# Side-chain recognition between a minibinder and a DUF806 family protein

The starting design was a helical minibinder of 89 residues, modelled with its first and fourth helices lying against a DUF806 family protein from Lentilactobacillus.

Target sequence: MEGAGSLMELPVMTVYQLIQSLHYGWIDQLYSMNIPPGADTSGKQTIVLVTSVTEPLGGYRNDRFSNMQANIQIQIFWKKEIQENIFNEEVTLMNNLENQDWLVSSHEPNTVDPDTDQITATFSVSKTITMKKEGF

Starting design: DEDLDALYRAWVHFMHGGDIEDARRAMAAYAERYPPGSARRRFFERIAEQFADVARRFPGDERAQRRAARNVVEVFYNELYRELKAERQ

Here is the predicted structure of the unmutated complex.
């Protein structure tokens, strides 16, 4: 357990802060949990959204401690007039997360949103967390 | 920090598919440790109220309820986390 005065950060916020700390110039807006209602979603800005992924039902639960795989999804909604090599930037981001022990656990091919013509990248990273298996 | 730990337990609960009514009752009960009208009492009561609101917004849709309730927990957790971090600096 962490010592007195230590604060535990949620895994989704840890990944958010890590991405923020990398200071990528191509990220215009970085959000955790939700894209706020007032955000510019017109396709003029690159938006990165970091969200938690729920553990699948029926997970193993036999003891007082379990290892939980904290799964965090990263979605990149590339602005329409992007100048950077998006594939290089995506790989660089994934590598930097893996350098901090956030391993890429799924990666989908990039898609083009038919309504906005934005390229969208989606991948997930995971880290094993040891948790005391206590309910309320 | 006990308050963050209570929210962390709610977060873990929803990450494992836990029921929203169980979490609502737990937050309401946890709030009772604080005097009526206190900031912490209000904080946890608001969380319980948000869970009730989520349940009303997604009747019969337990997955949507859990997803929305997890987001509520994450928002309040981050708010409290930032507050406590600033106080310790």
């Amino acid at each position: 357990m962490e010592g007195a005065g230590s604060l535990m950060e949620l895994p989704v916020m840890t990944v958010y802060q890590l991405i923020q700390s990398l200071h990528y110039g191509w990220i215009d807006q970085l959000y955790s949990m939700n894209i706020p209602p007032g955000a510019d979603t017109s396709g003029k800005q690159t938006i990165v959204l970091v969200t938690s992924v729920t553990e699948p039902l029926g997970g193993y639960r036999n003891d007082r401690f379990s290892n939980m795989q904290a799964n965090i999804q990263i979605q990149i909604f590339w602005k329409k007039e992007i100048q950077e090599n998006i594939f290089n930037e995506e790989v660089t981001l994934m590598n930097n997360l893996e350098n901090q022990d956030w391993l890429v656990s799924s990666h989908e091919p990039n898609t083009v949103d038919p309504d906005t013509d934005q390229i969208t990248a989606t991948f997930s990273v995971s880290k094993t967390i040891t948790m005391k298996k206590e309910g309320f | 920090d006990e308050d963050l730990d209570a929210l962390y337990r709610a977060w873990v609960h929803f990450m494992h598919g836990g029921d929203i009514e169980d979490a609502r009752r737990a937050m309401a009960a946890y709030a009772e440790r604080y005097p009526p009208g206190s900031a912490r009492r209000r904080f946890f009561e608001r969380i319980a109220e948000q869970f009730a609101d989520v349940a009303r917004r997604f009747p019969g849709d337990e997955r949507a309820q859990r997803r929305a309730a997890r987001n509520v927990v994450e928002v309040f957790y981050n708010e409290l986390y930032r507050e406590l971090k600033a106080e310790r600096q």

On binder helix 1, Tyr8, Trp11, Val12 and Met15 covered a largely hydrophobic patch that included the target's Leu10, Pro11, Met68 and Met131. The binder's Ala10, His13, Ala23 and Ala26 gathered around the target's terminal Phe136. Along helix 4, Glu74 hydrogen-bonded to target Ser52, Asn78 rested on target Met13, and Tyr77 and Tyr81 lay against the target's N-terminal loop.

All structures and binding outcomes described here were computed, not measured.

## 1. D1V and N78L

The binder with D1V and N78L was predicted to underperform the starting design, which remained the running best. Binder Asp1 had only grazed target Leu7, while Asn78 had sat against target Met13. Leucine would ordinarily suit a methionine neighbour, but the variant could not be placed reliably on the target, and neither edit could be blamed individually.

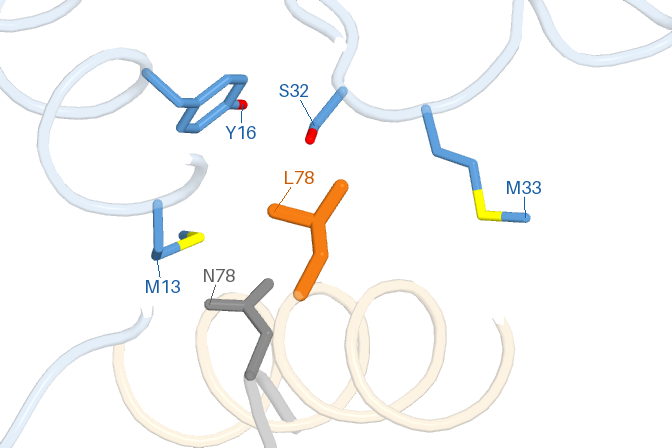
N78L beside target Met13, Tyr16, Ser32 and Met33, with the old side chain in gray, the new one in orange and target residues in blue. These views use one predicted model apiece and draw its polar contacts as dashes; the description keeps to bonds found in a majority of the models.

## 2. K85E

The computed consequence of K85E was a gain in binding. On binder helix 4, Lys85 had made only glancing contact with target Leu7, whereas glutamate formed a hydrogen bond with target Gln20. The binder also shifted: its His16 gained a hydrogen bond to target Ser66, and its Arg70 lost one to target Thr54. A carboxylate is a good acceptor for a glutamine amide, and this pairing may have favored the new seating. K85E was carried forward.

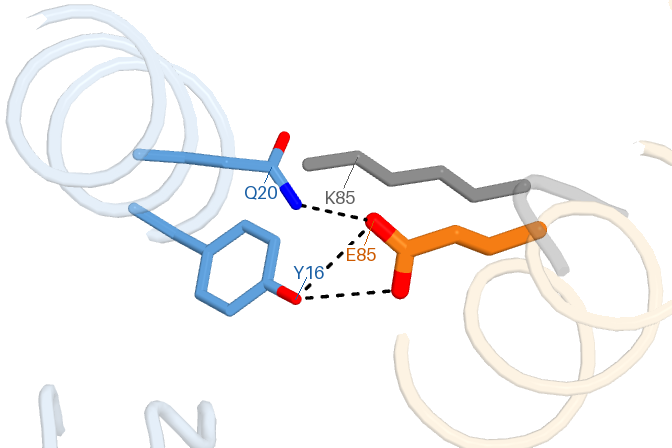
K85E near target Tyr16 and Gln20, with the old binder superimposed on the new pose.

## 3. H16F

With H16F, the binder was expected to engage the target about as readily as the running best. On binder helix 1, His16 had hydrogen-bonded to target Ser66 and touched Lys133. Phenylalanine gave up that bond but spread its contacts to the target's Phe65, Met131 and Lys132. The broader packing apparently just offset the polar loss, and the edit was not kept.

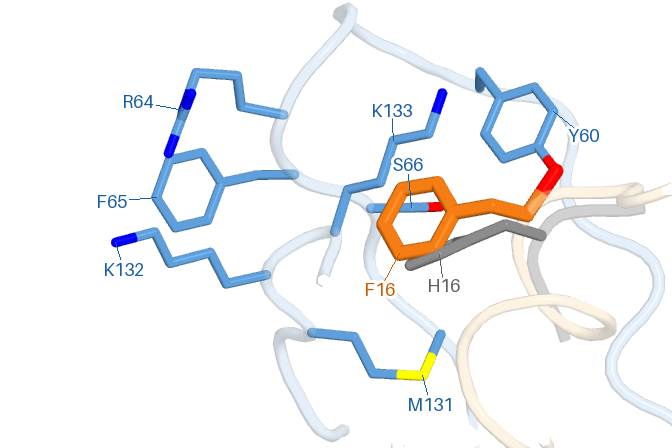
H16F among target Phe65, Ser66, Met131, Lys132 and Lys133.

## 4. E85Y

In the modelled complex, the E85Y variant bound less favorably than the running best. Binder Glu85 had hydrogen-bonded to target Gln20, but tyrosine found no lasting partner. Elsewhere, binder His16 lost its bond to target Ser66, and binder Arg9 came near the likewise positive target Lys132. These changes probably outweighed some new packing, and glutamate stayed.

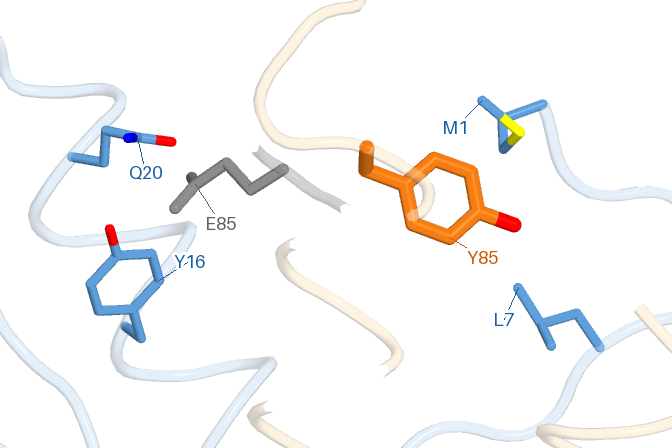
E85Y with target Met1, Leu7, Tyr16 and Gln20.

## 5. A23K and N78I

On this prediction, A23K with N78I would make binding much weaker. In the shifted pose of the running best, binder Asn78 hydrogen-bonded to target Ser32 and Asn34, which an isoleucine side chain cannot do. On binder helix 2, Ala23 had lightly touched target Phe136, and lysine brought bulk and charge to that spot. Either edit could have done harm, and there was no dependable model of the complex to consult. Both were discarded.

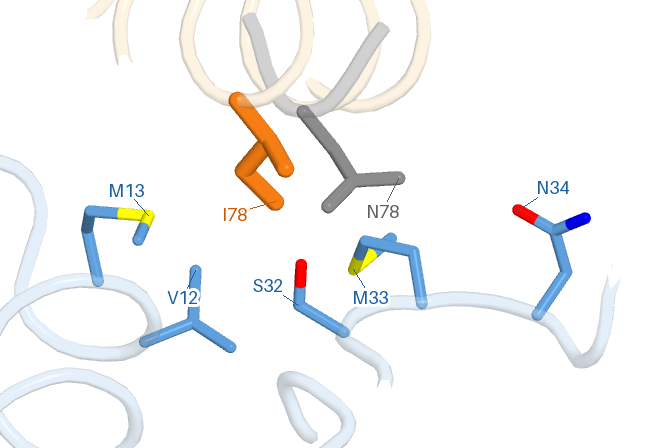
N78I beside target Met13, Ser32, Met33 and Asn34.

## 6. Y8K

The binder with Y8K was predicted to outbind the running best. On binder helix 1, Tyr8 had lain along the target's Met8, Glu9 and Leu10. Lysine kept those contacts, reached target Leu7 and formed a salt bridge with target Glu9, to which binder Tyr77 also gained a hydrogen bond. Lysine plausibly suited this loop by offering a hydrocarbon stem to its nonpolar residues and a positive tip to its acid. Y8K joined K85E in the running best.

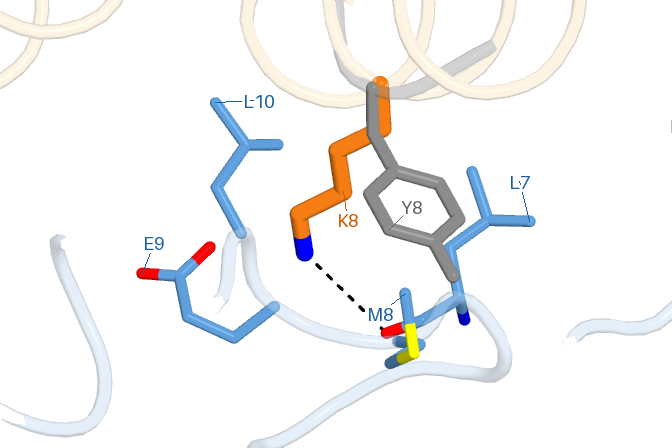
Y8K along target Leu7, Met8, Glu9 and Leu10.

## 7. D19P

D19P made no appreciable difference to computed binding. Position 19 lay in a binder loop, where neither aspartate nor proline kept in touch with the target. Proline restricts the backbone, which might explain why nearby binder His16 picked up contacts with target Phe65 and the backbone of Met131. Binder Lys8 meanwhile lost contact with target Met8. The running best was unchanged.

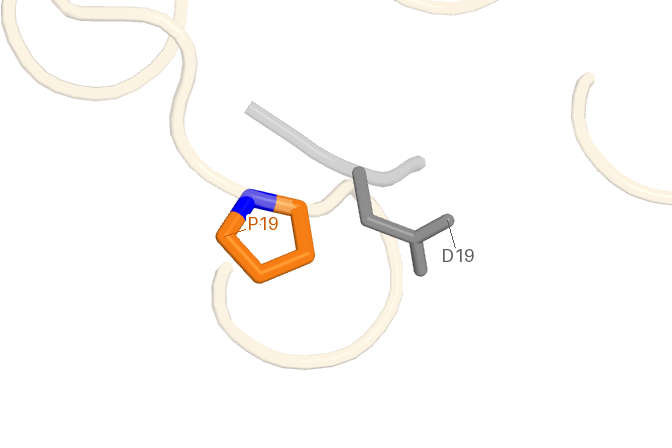
D19P in the binder, with no target residue near enough to be drawn.

## 8. N78L and E85Y

Carrying N78L and E85Y, the binder was expected to bind far less readily, and neither edit was retained. Binder Asn78 had bonded to target Ser32 and Asn34, while Glu85 at this stage only skimmed target Tyr16 and Gln20. No convincing arrangement emerged for the variant. E85Y had already been unfavorable alone, and removing the polar group at position 78 may have deepened the loss.

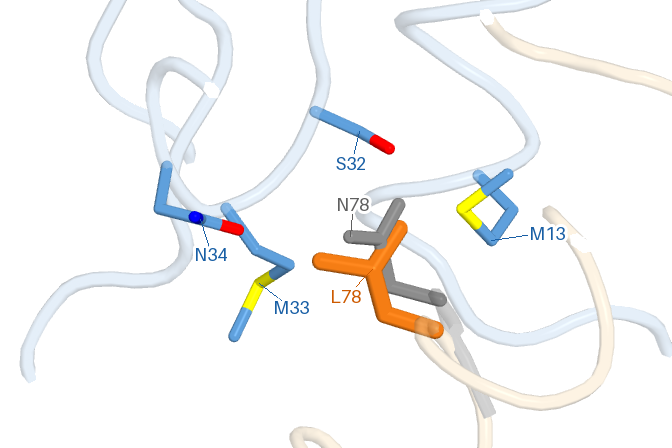
N78L with target Met13, Ser32, Met33 and Asn34.

## 9. R9M and E74K

The variant with R9M and E74K was modelled as binding far less favorably than the running best. Binder Arg9 had leaned on target Phe136, and binder Glu74 had touched target Met33 and hydrogen-bonded to Ser52. Lysine at position 74 reversed the charge and removed a hydrogen-bond acceptor, a plausible cost. The variant's placement was uncertain, however, and the share due to R9M was unknown. Both edits were dropped.

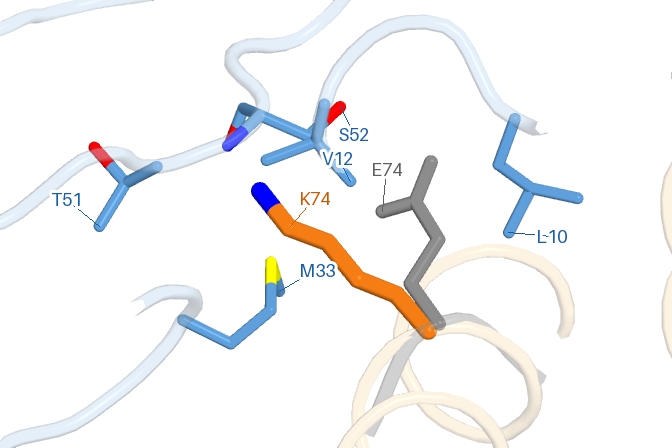
E74K near target Leu10, Met33 and Ser52, with the variant superimposed on the earlier design's pose.

## 10. H13Y

By prediction, H13Y would leave binding about the same. Histidine and tyrosine at this position on binder helix 1 both rested against target Phe136. Either ring seemed able to supply the surface that the phenylalanine needed, and the hydroxyl found no target partner. His13 remained in the binder.

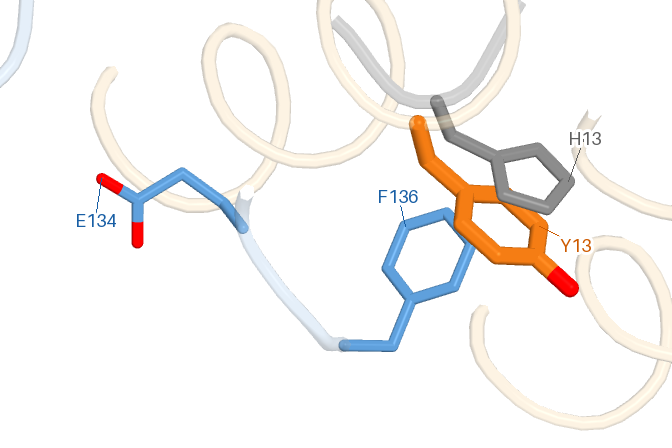
H13Y beside target Glu134 and Phe136.

## 11. R82L

The binder with R82L fell short of the running best in predicted binding. From binder helix 4, Arg82 had hydrogen-bonded to the target backbone at Ser32 and Asn34 and to the Asn34 side chain, while touching target Pro36. Leucine, shorter and without side-chain donors, merely brushed target Tyr16, and binder Asn78 also lost its bond to target Asn34. The weakening of this polar network was the likely cause, and arginine was retained.

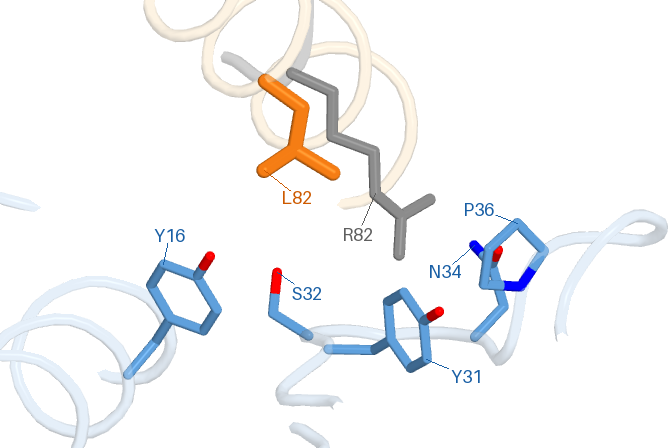
R82L among target Tyr16, Tyr31, Ser32, Asn34 and Pro36.

## 12. H16F and D19P

Together, H16F and D19P brought a computed gain in binding. Binder His16 had bonded to target Ser66 and touched Lys133; Phe16 instead nestled against two target segments, Arg64 to Ser66 and Met131 to Lys133. Binder position 19 still stayed clear of the target.

Each edit had been neutral alone, although H16F had been tried before Y8K was present. The proline may have shaped the binder loop so that the phenyl ring could pack to advantage, but the credit belonged to the pair. Both were carried forward with Y8K and K85E.

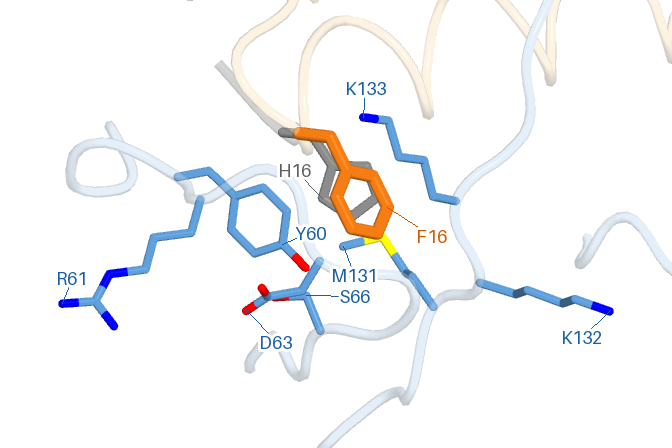
H16F with target Tyr60, Asp63, Ser66, Met131, Lys132 and Lys133.

## 13. N78L and Y81Q

With N78L and Y81Q, the binder was expected to engage the target much less readily. Binder Leu78 touched target Met13 and Tyr16, giving up asparagine's hydrogen bonds to target Ser32 and Asn34. Binder Gln81 preserved a hydrogen bond to target Gln17 but lost the tyrosine's packing across target Met13, Tyr16 and Gln17. Helix 4 thus surrendered polar and aromatic contacts at once, and either loss could have mattered. The pair was set aside.

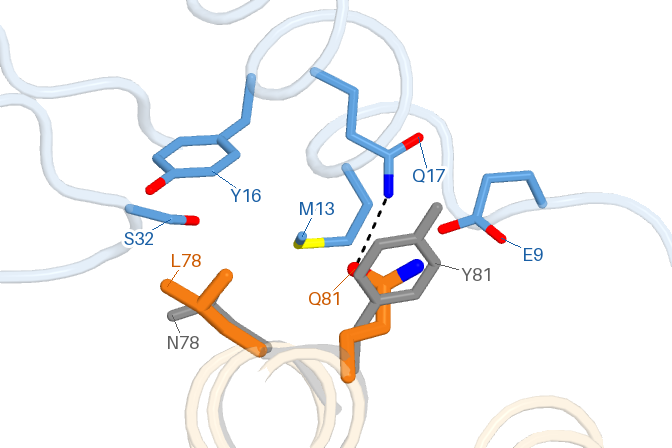
N78L and Y81Q near target Met13, Tyr16, Gln17 and Ser32, with the old binder superimposed on the new pose.

## 14. K8D and R70W

In the calculations, the variant with K8D and R70W bound far less favorably than the running best. Binder Lys8 had stretched along the target loop from Leu7 to Leu10, whereas binder Arg70 had only marginal contact with target Thr54, Glu55 and Leu57. Aspartate might have repelled target Glu9, and tryptophan might have been hard to accommodate. Without a trustworthy pose both ideas remained conjecture, and neither edit was kept.

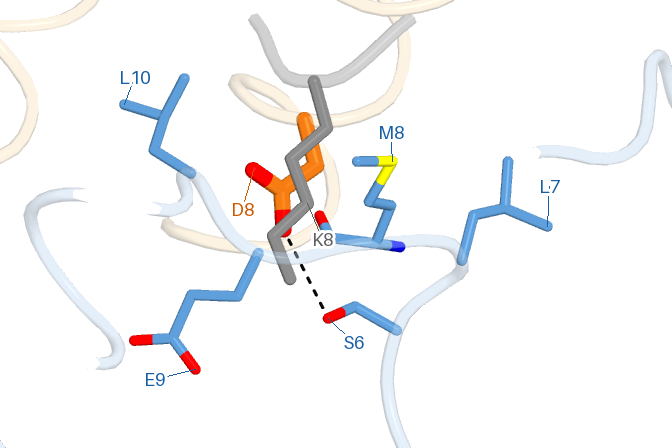
K8D beside target Leu7, Met8, Glu9 and Leu10.

## 15. N78R

On this prediction, N78R would make binding weaker. Like Asn78, binder Arg78 hydrogen-bonded to target Asn34, but it no longer engaged target Ser32 or Met33. Binder Arg82, a helical turn away, also lost its bonds to target Ser32 and Asn34. A second long, positive side chain seemed to disturb its neighbour, suggesting that polarity alone was not enough here. The edit was not adopted.

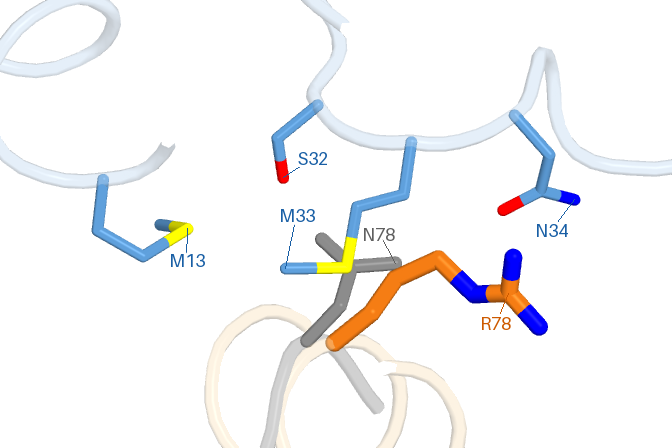
N78R with target Met13, Ser32, Met33 and Asn34.

## 16. F16W

The binder with F16W was predicted to underperform the running best. Tryptophan preserved most of the contacts of binder Phe16, including those with target Phe65 and Met131, but lost the one with target Arg64. The larger indole reached no new partner and perhaps fitted less neatly between the two target segments. Phenylalanine stayed.

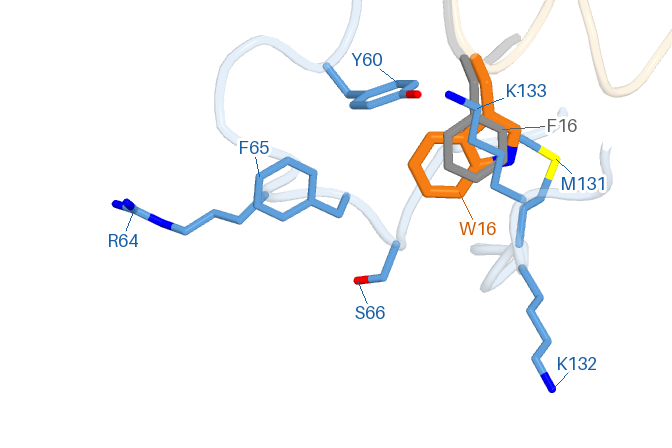
F16W among target Arg64, Phe65, Ser66, Met131 and Lys133.

## 17. A23I

The computed effect of A23I was a large loss of binding. Binder Ala23 had scarcely reached target Phe136, and isoleucine made no persistent target contact, so the contacts did not explain the size of the effect. A bulkier side chain may have disturbed the packing of the binder's own helices, which would also fit the result for A23K with N78I. Alanine was retained.

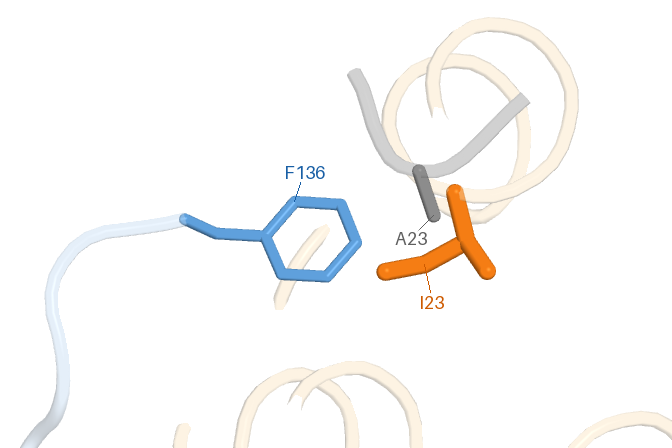
A23I near target Phe136.

## 18. E85D

With E85D, the binder was expected to bind less readily. In the running best, binder Glu85 lay against target Tyr16 and hydrogen-bonded to both it and Gln20. Aspartate, with the same charge but one methylene fewer, held on to neither. Reach therefore appeared to matter, and the running best kept its glutamate.

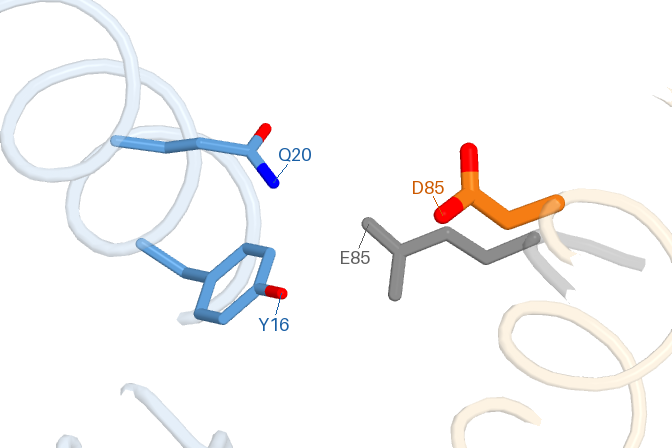
E85D beside target Tyr16 and Gln20.

## 19. N78S

In the modelled complex, the N78S variant bound far more favorably than the running best. Binder Ser78 kept a hydrogen bond to target Ser32 and the packing against Ser32 and Met33, while giving up asparagine's bonds to target Asn34 and the Ser32 backbone. Binder Glu74 and Val75 gained contact with target Met33, and binder Val12 with target Glu134. A smaller polar side chain may have let helix 4 settle more snugly, more than repaying the lost hydrogen bonds. N78S was kept.

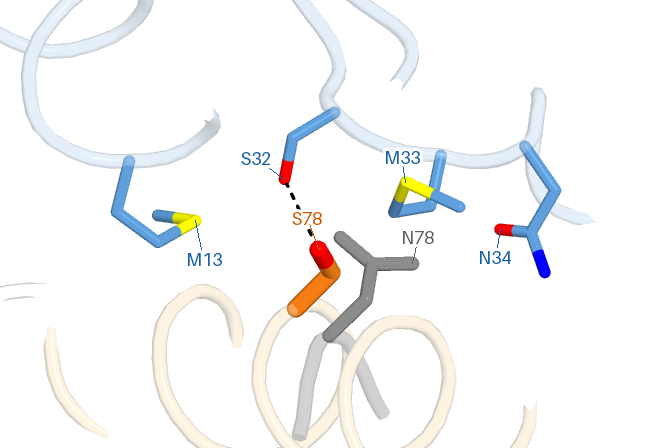
N78S with target Met13, Ser32, Met33 and Asn34.

## The best design and the target's preferences

Design 19 was the best of the series. It carried Y8K, H16F, D19P, N78S and K85E, had a confidently modelled interface, and was predicted to bind far better than the starting design.

Its sequence: DEDLDALKRAWVHFMFGGPIEDARRAMAAYAERYPPGSARRRFFERIAEQFADVARRFPGDERAQRRAARNVVEVFYSELYRELEAERQ

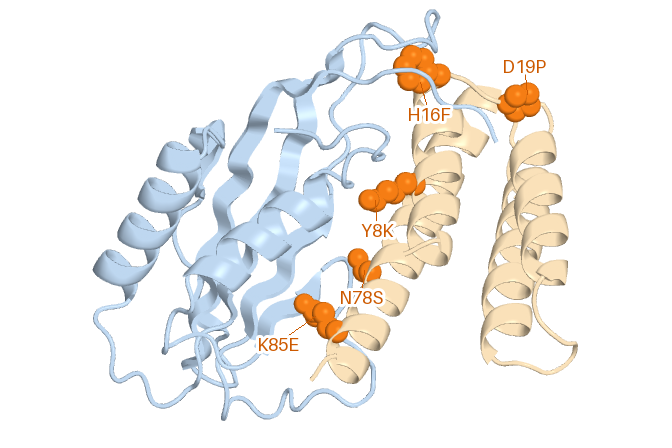
The whole final complex, with the target in pale blue, the binder in pale orange and the side chains that differ from the start as orange spheres.

On binder helix 1, the predictions favored lysine at position 8, along the target loop containing Glu9, although its salt bridge did not persist in the best design. At position 16 they favored phenylalanine, accompanied by proline at 19, over the larger tryptophan. Binder Trp11 and Met15 covered target Met68 and Met131 but were never varied. Near target Phe136, binder position 13 accepted either histidine or tyrosine, while position 23 did best as a small alanine.

On binder helix 4, the predictions favored polar groups of suitable length: a small serine at 78 against target Ser32 and Met33, a long arginine at 82 near target Pro36, and a glutamate at 85 able to reach target Tyr16 and Gln20. Binder Glu74 and Tyr81 also appeared worth keeping, though each had been replaced only alongside another edit.

The predictions disfavored added bulk at binder positions 23 and 78, leucine at 82, and a shorter acid or an aromatic ring at 85. Hydrophobic residues at 78 and charge reversals at 8 or 74 occurred only in paired edits, all of which weakened predicted binding.